A nanobody against a Geobacteraceae HEAT repeat protein

The site on this HEAT repeat domain-containing protein from Geobacteraceae is mostly helical, with aromatic rings and methionines lying among charged side chains. A binder has to cover the greasy surface without burying charges that lack a partner. All structures and outcomes here are computed, and none of these nanobody variants has been made or tested.

Target sequence: MLREAKAAKLIEWFCKAAIRHAEAMENLQEEVSAAQVEDLDRFYAAVLREGALDLFLTLLDNEDVRVAGMAAVYAIREEPDRCREVLMRLSTTLPGLTGFRAQAALERWDSGDWNK

Starting nanobody: EVQLVESGGGVVQPGGSLRLSCAASGFTFSRYVLYWYRQAAGIERELIAAITTLGVTFYVDSVKGRFTISRDNSENTMYLQMNSLRAEDTGLYYCARTPPSARRREAYPPRVDSWGQGTLVTVSS

Modelled complex:
């Protein structure tokens, strides 16, 4: 598989897993949501191994806020200012649970809980 | 061990008020996002309110303006003040928390990993 094609596949799989995770959370399907987190972890680790972070970061502008929010969470150690800005935008502009969860993620990052 | 114990449920007339408490133990209460859920007979459990570690709140539309979630980190207790109660508010009320915050892969969005036993609220004339 060509390197560019491999990176594009990883990002596609990340997007699908992010959407499935959001759907599972909305429906209180805790085992399903945990399975998607395992996939998201593997896909992001592979993005870093393939040196595809710059391509991954284009997801921060994705029209699907479930994708943009999850991408921000995963890349926040690598690009803290950009990813925090995305999470703040989601928390202040989105109604309902999506905005609430973005706020919760910001609090965990800012408190240092993510780093421990 | 993690424990979440709800109390304060009871029978109340429409238009009445109740205050629910969720007493927590076995974890660092102030580090967790907390939730109230309710379950009417024959229906799945539904989220009704949530509160972040810094006190930012969320409510579903059906309870906005009538219910107030709050937390007291010094007492390891979360509250739900319920005013203007209606028949459709009848159900078991559960408190819940997010998973432990120690690992990156559980970061966003946090999922519920612990539940209380529930306290029954009945709104009837």

Residues are numbered sequentially along each chain, not by an antibody scheme. Each trial mutates the template, the best design so far, and is compared with it.

Trial 1 makes I51V/L54Q in CDR2. Binder Ile51 grazes target Phe100, while Leu54 meets target Glu107 through packing and a backbone hydrogen bond. With these mutations, the binder is predicted to hold about as firmly, and the template stays. Val51 and Gln54 keep the same contacts, which probably depend little on the side chains.

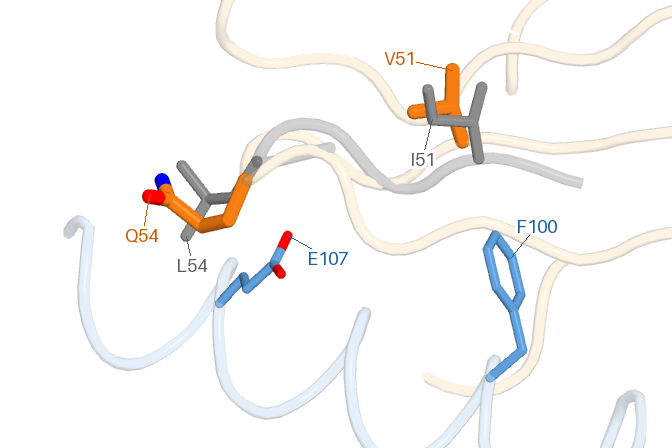
I51V/L54Q beside target Phe100 and Glu107, with old side chains gray, new ones orange and target residues blue. Each close-up shows one of several predicted models, with close polar atoms joined by dashes; the text follows the consensus of the predictions, so the two can differ.

Trial 2 makes F58I/Y108H. Phe58 in CDR2 covers target Gly96, Leu97 and Phe100; Tyr108 in CDR3 touches target Met70, Val73, Arg101 and Ala105. The modelled complex stays about as stable, so the template is unchanged. Ile58 loses Gly96, His108 lies against target Phe100, Arg101 and Ala104, and nearby CDR3 packing thins. The new contacts may offset the losses.

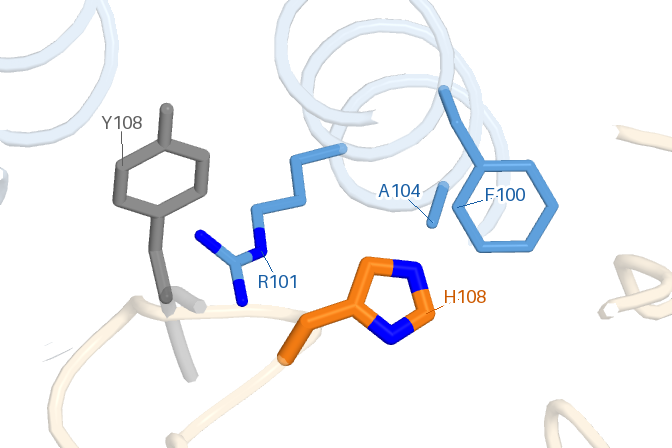
Y108H with target Phe100, Arg101 and Ala104, the old binder overlaid on the new pose.

Trial 3 makes A107W in CDR3, where the alanine touches target Trp114 and makes a backbone hydrogen bond to target Arg108. For this variant, predicted binding persists much as before, and the template stands. Trp107 instead contacts target Gly69, Met70, Val73, Arg101 and Ala105. Binder Tyr108 already covers most of that patch in the template, so there may be little to gain.

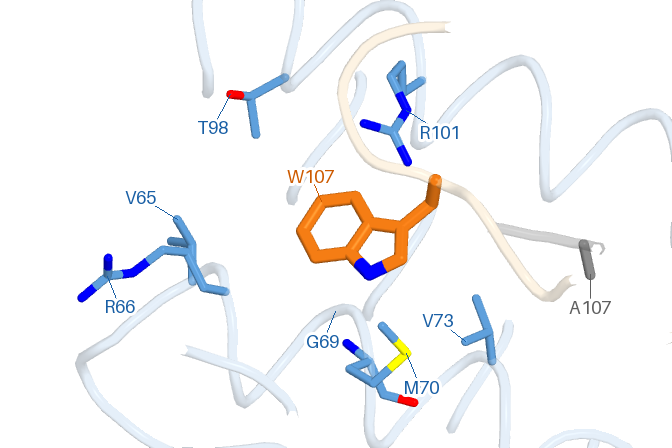
A107W with target Gly69, Met70, Val73 and Arg101, the old binder overlaid on the new pose.

Trial 4 makes R31Q/T52R. Arg31 in CDR1 forms a salt bridge with target Asp113. Thr52 in CDR2 nestles among target Phe100, Ala104 and Glu107, hydrogen bonding to the last. With both mutations in place, computed binding is far worse, and they are dropped. No reliable pose emerges. Losing the salt bridge or crowding the threonine's niche could each be responsible.

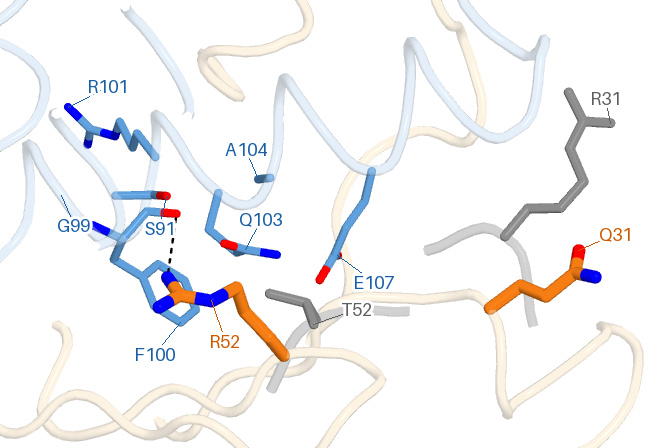
R31Q/T52R with target Phe100, Gln103, Ala104 and Glu107.

Trial 5 makes S101N/R104P in CDR3. Binder Ser101 has a backbone hydrogen bond to target Arg108. Binder Arg104 lies against target Tyr44 and Tyr74, bonds to the latter's backbone, and sits near target Arg77. This pair improves predicted binding and gives the new template. Asn101 only brushes Arg108, while Pro104 rests on target Trp109 and Trp114. Binder Arg105 trades target Val37 for Val73 and Tyr74, and binder Pro110 reaches target Met25. Proline against aromatic rings and relief of charge repulsion are plausible causes, though neither mutation is tried alone.

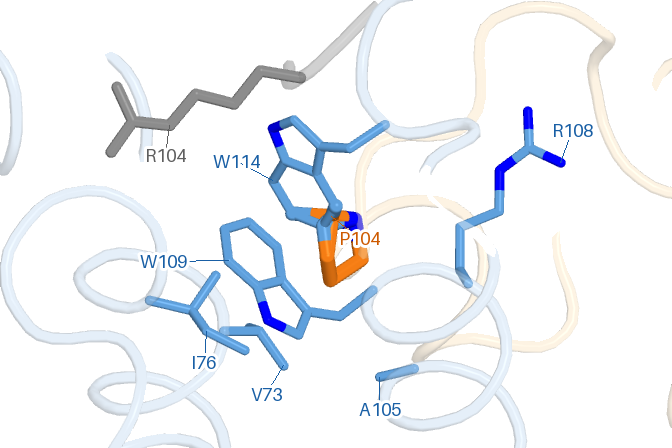
R104P with target Arg108, Trp109 and Trp114, the old binder overlaid on the new pose.

Trial 6 makes I51Y/T52I in CDR2. Ile51 scarcely reaches target Phe100, whereas Thr52 packs there and hydrogen bonds to target Glu107. Should both be replaced this way, recognition is expected to deteriorate sharply, so the template stays. The binder cannot be placed with confidence. Isoleucine lacks the threonine hydroxyl, and the bulky tyrosine might also distort the loop.

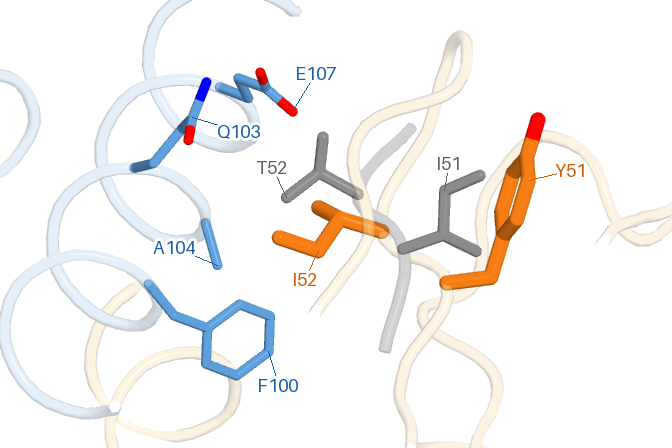
I51Y/T52I with target Phe100, Gln103, Ala104 and Glu107.

Trial 7 makes V56L/F58I in CDR2. Val56 touches target Gln103, and Phe58 covers target Gly96, Leu97 and Phe100. With these mutations, the binder is predicted to hold far less firmly, and neither is kept. The pose is too uncertain to supply an explanation. F58I is tolerated in trial 2, which points to Leu56, the combination or the changed template.

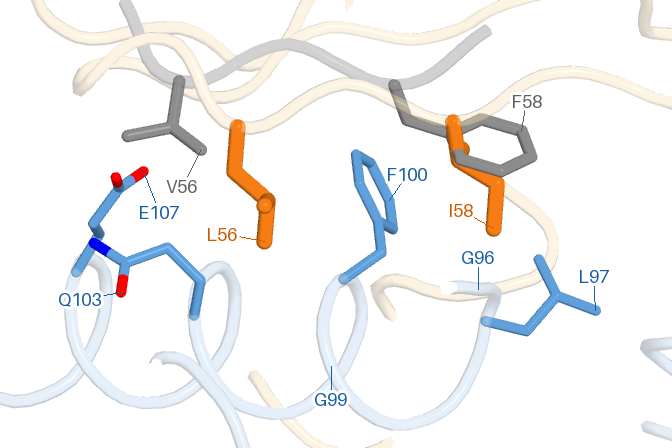
V56L/F58I with target Gly96, Leu97, Phe100 and Gln103.

Trial 8 makes R103S in CDR3, where the arginine leans on target Trp114. After the swap, the computed complex remains about as strong, and the template is retained. Ser103 still touches Trp114, suggesting that this contact needs neither length nor positive charge.

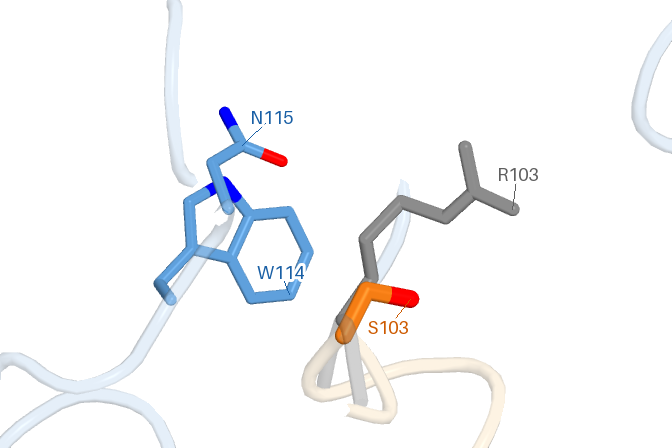
R103S with target Trp114 and Asn115.

Trial 9 makes R103A, again replacing the arginine on target Trp114. For this variant, modelled binding is essentially unchanged, as is the template. Ala103 only skims target Arg108 and Trp114, while binder Pro109 picks up target Phe100 and Arg101. The side chain at binder position 103 appears to contribute little.

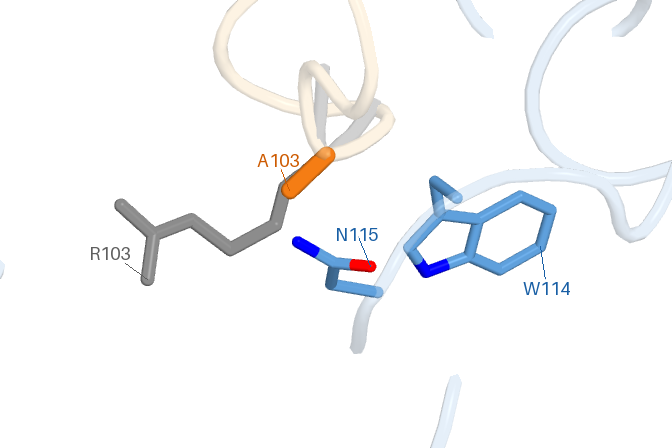
R103A with target Trp114 and Asn115.

Trial 10 makes V56L/N101H. Binder Val56 sits against target Gln103, and binder Asn101 grazes target Arg108. With these in place, the binder is predicted to bind worse, and they are set aside. Leu56 and His101 keep those contacts, and binder Ala102 gains target Trp114, so the contacts do not explain the decline. Both variants carrying Leu56 lose ground, which casts suspicion on it without isolating it.

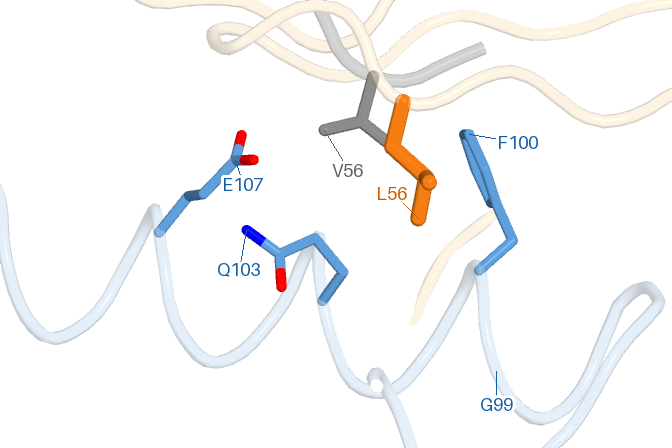
V56L with target Gly99, Phe100, Gln103 and Glu107.

Trial 11 makes T52V/N101D. Binder Thr52 hydrogen bonds to target Glu107, and Asn101 lies at the edge of target Arg108. This pair greatly worsens predicted binding and is not carried forward. No dependable pose results. Valine has nearly threonine's shape without its hydroxyl, so the lost hydrogen bond is a likely cause, although the new charge on Asp101 may contribute.

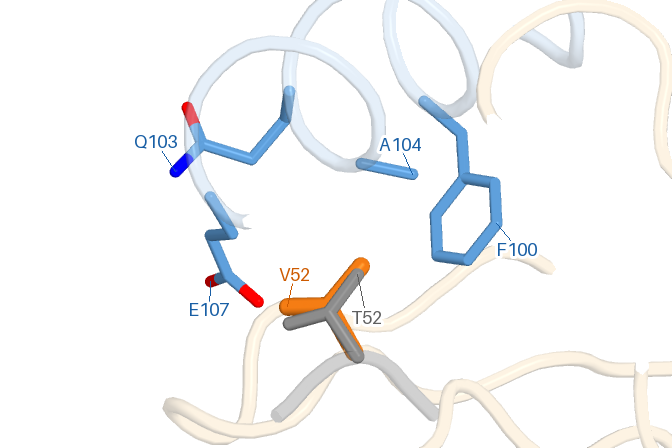
T52V with target Phe100, Gln103, Ala104 and Glu107.

Trial 12 makes V33I/P109F. Val33 in CDR1 touches target Phe100, and Pro109 in CDR3 touches target His21 and Met25. Should both mutations be made, recognition is expected to improve, and this variant becomes the template. Ile33 adds target Ala104, while Phe109 leaves Met25 and spans target His21, Val37 and Met70. The larger nonpolar side chains probably fill space better, though their shares cannot be separated.

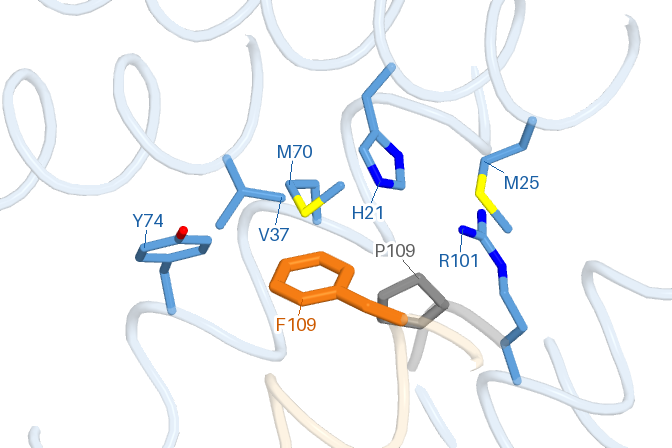
P109F with target His21, Met25, Val37 and Met70.

Trial 13 makes T53K/Y108R. Thr53 in CDR2 bonds to target Glu107 through both backbone and side chain. Binder Tyr108 sits among target Gly69, Met70, Val73, Arg101, Ala102 and Ala105. With these mutations, the modelled binder holds less firmly, and the template stays. The pose shifts, and salt bridges join binder Lys53, Arg105 and Arg108 to target Asp113, Asp41 and Glu30, respectively. These apparently do not repay the loss of the tyrosine's packing and the threonine's hydroxyl.

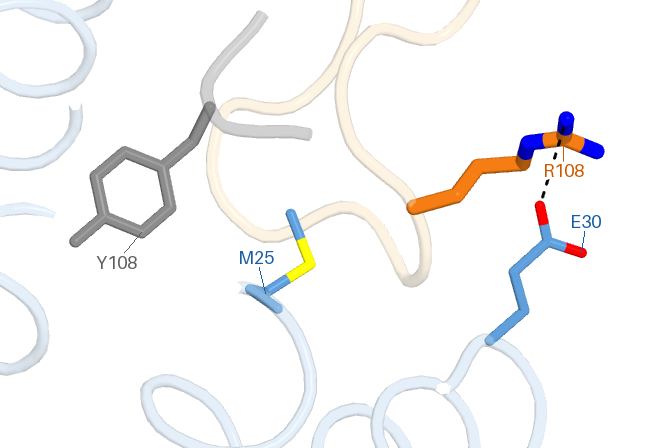
Y108R with target Met25 and Glu30, the old binder overlaid on the new pose.

Trial 14 makes A50I/F58T in CDR2. Both old residues touch target Phe100, and Phe58 also covers target Gly96 and Leu97. After this change, the predicted complex is about as stable, and the template stands. Ile50 and Thr58 contact only Phe100. Binder Arg105 gains a salt bridge to target Asp41, perhaps balancing contacts lost at binder positions 33, 52, 53 and 58.

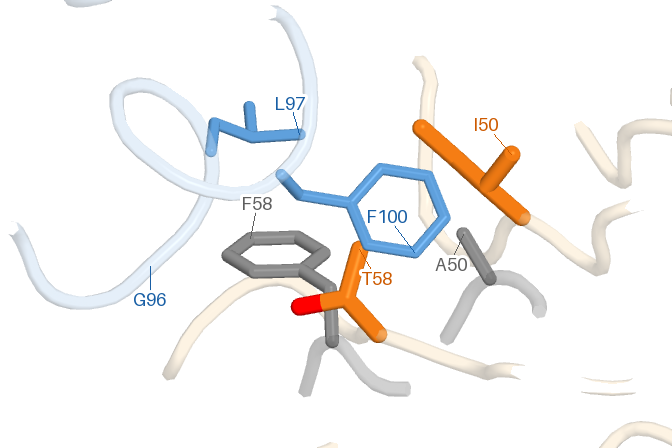
A50I/F58T with target Gly96, Leu97 and Phe100.

Trial 15 makes P110L in CDR3, where the proline touches target Met25. For this variant, predicted binding improves greatly, and it becomes the template. Leu110 keeps Met25 and extends to target Phe100 and Arg101. Framework Glu46 meets target Leu28 and binder Arg105 pairs with target Asp41, while CDR1 and CDR2 shed some contacts. The gain belongs to this single mutation, probably because leucine reaches across nonpolar surface that proline cannot span.

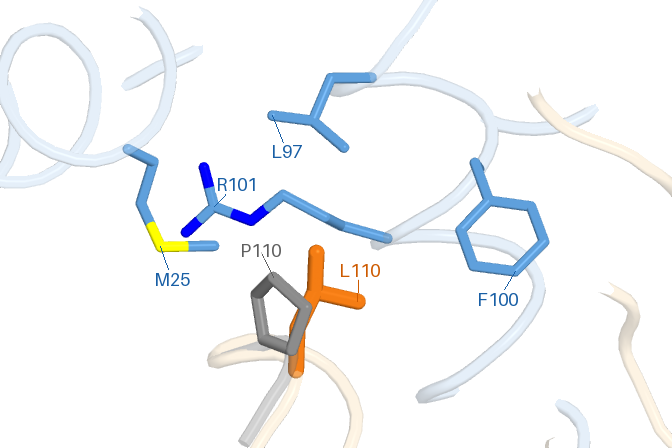
P110L with target Met25, Leu97, Phe100 and Arg101.

Trial 16 makes N101S/Y108W in CDR3. Asn101 now rests on target Trp114, and Tyr108 fills the patch around target Met70 and Val73, with a backbone hydrogen bond to target Arg101. With both mutations in place, computed binding is about the same, and neither is adopted. Ser101 makes only glancing contact, while Trp108 keeps all the tyrosine's partners except target Ala105. Either large aromatic side chain seems to fit.

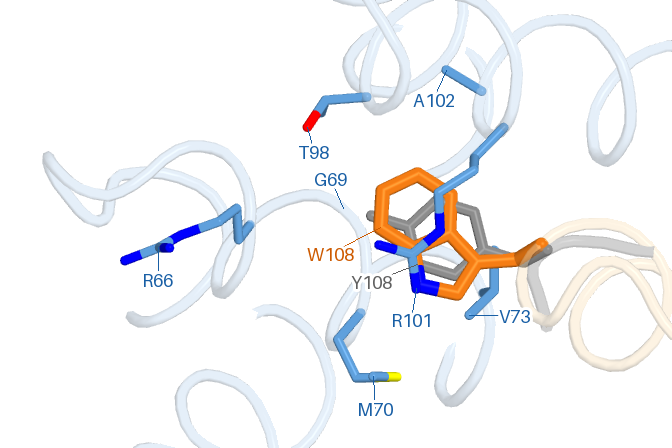
Y108W with target Gly69, Met70, Val73, Arg101 and Ala102.

The best design overall is the template from trial 15, carrying V33I/S101N/R104P/P109F/P110L. It is predicted to bind far better than the start, and its interface is modelled with confidence.

Final nanobody: EVQLVESGGGVVQPGGSLRLSCAASGFTFSRYILYWYRQAAGIERELIAAITTLGVTFYVDSVKGRFTISRDNSENTMYLQMNSLRAEDTGLYYCARTPPNARPREAYFLRVDSWGQGTLVTVSS

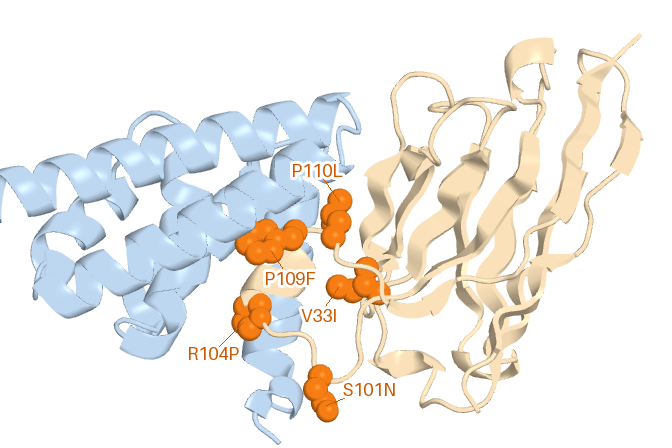
The final complex, with the target pale blue, the binder pale orange and side chains that differ from the start as orange spheres.

The predictions favor a CDR3 rich in nonpolar contacts. The clearest case is leucine at 110, spanning target Met25, Phe100 and Arg101. Paired mutations also support proline at 104 against target Trp109 and Trp114, phenylalanine at 109 against target His21, Val37 and Met70, and isoleucine at 33 in CDR1. Binder position 108 suits tyrosine or tryptophan and tolerates histidine in an earlier template.

Around this packing, the favored design keeps small hydroxyl side chains at 52 and 53 for target Glu107, and arginines at 31 and 105 for target Asp113 and Asp41. Binder positions 54 and 103 appear permissive, and 58 accepts smaller residues in some combinations. On the evidence of paired mutations only, the predictions argue against replacing Thr52, lengthening Val56 to leucine, or trading aromatic packing at binder position 108 for a salt bridge.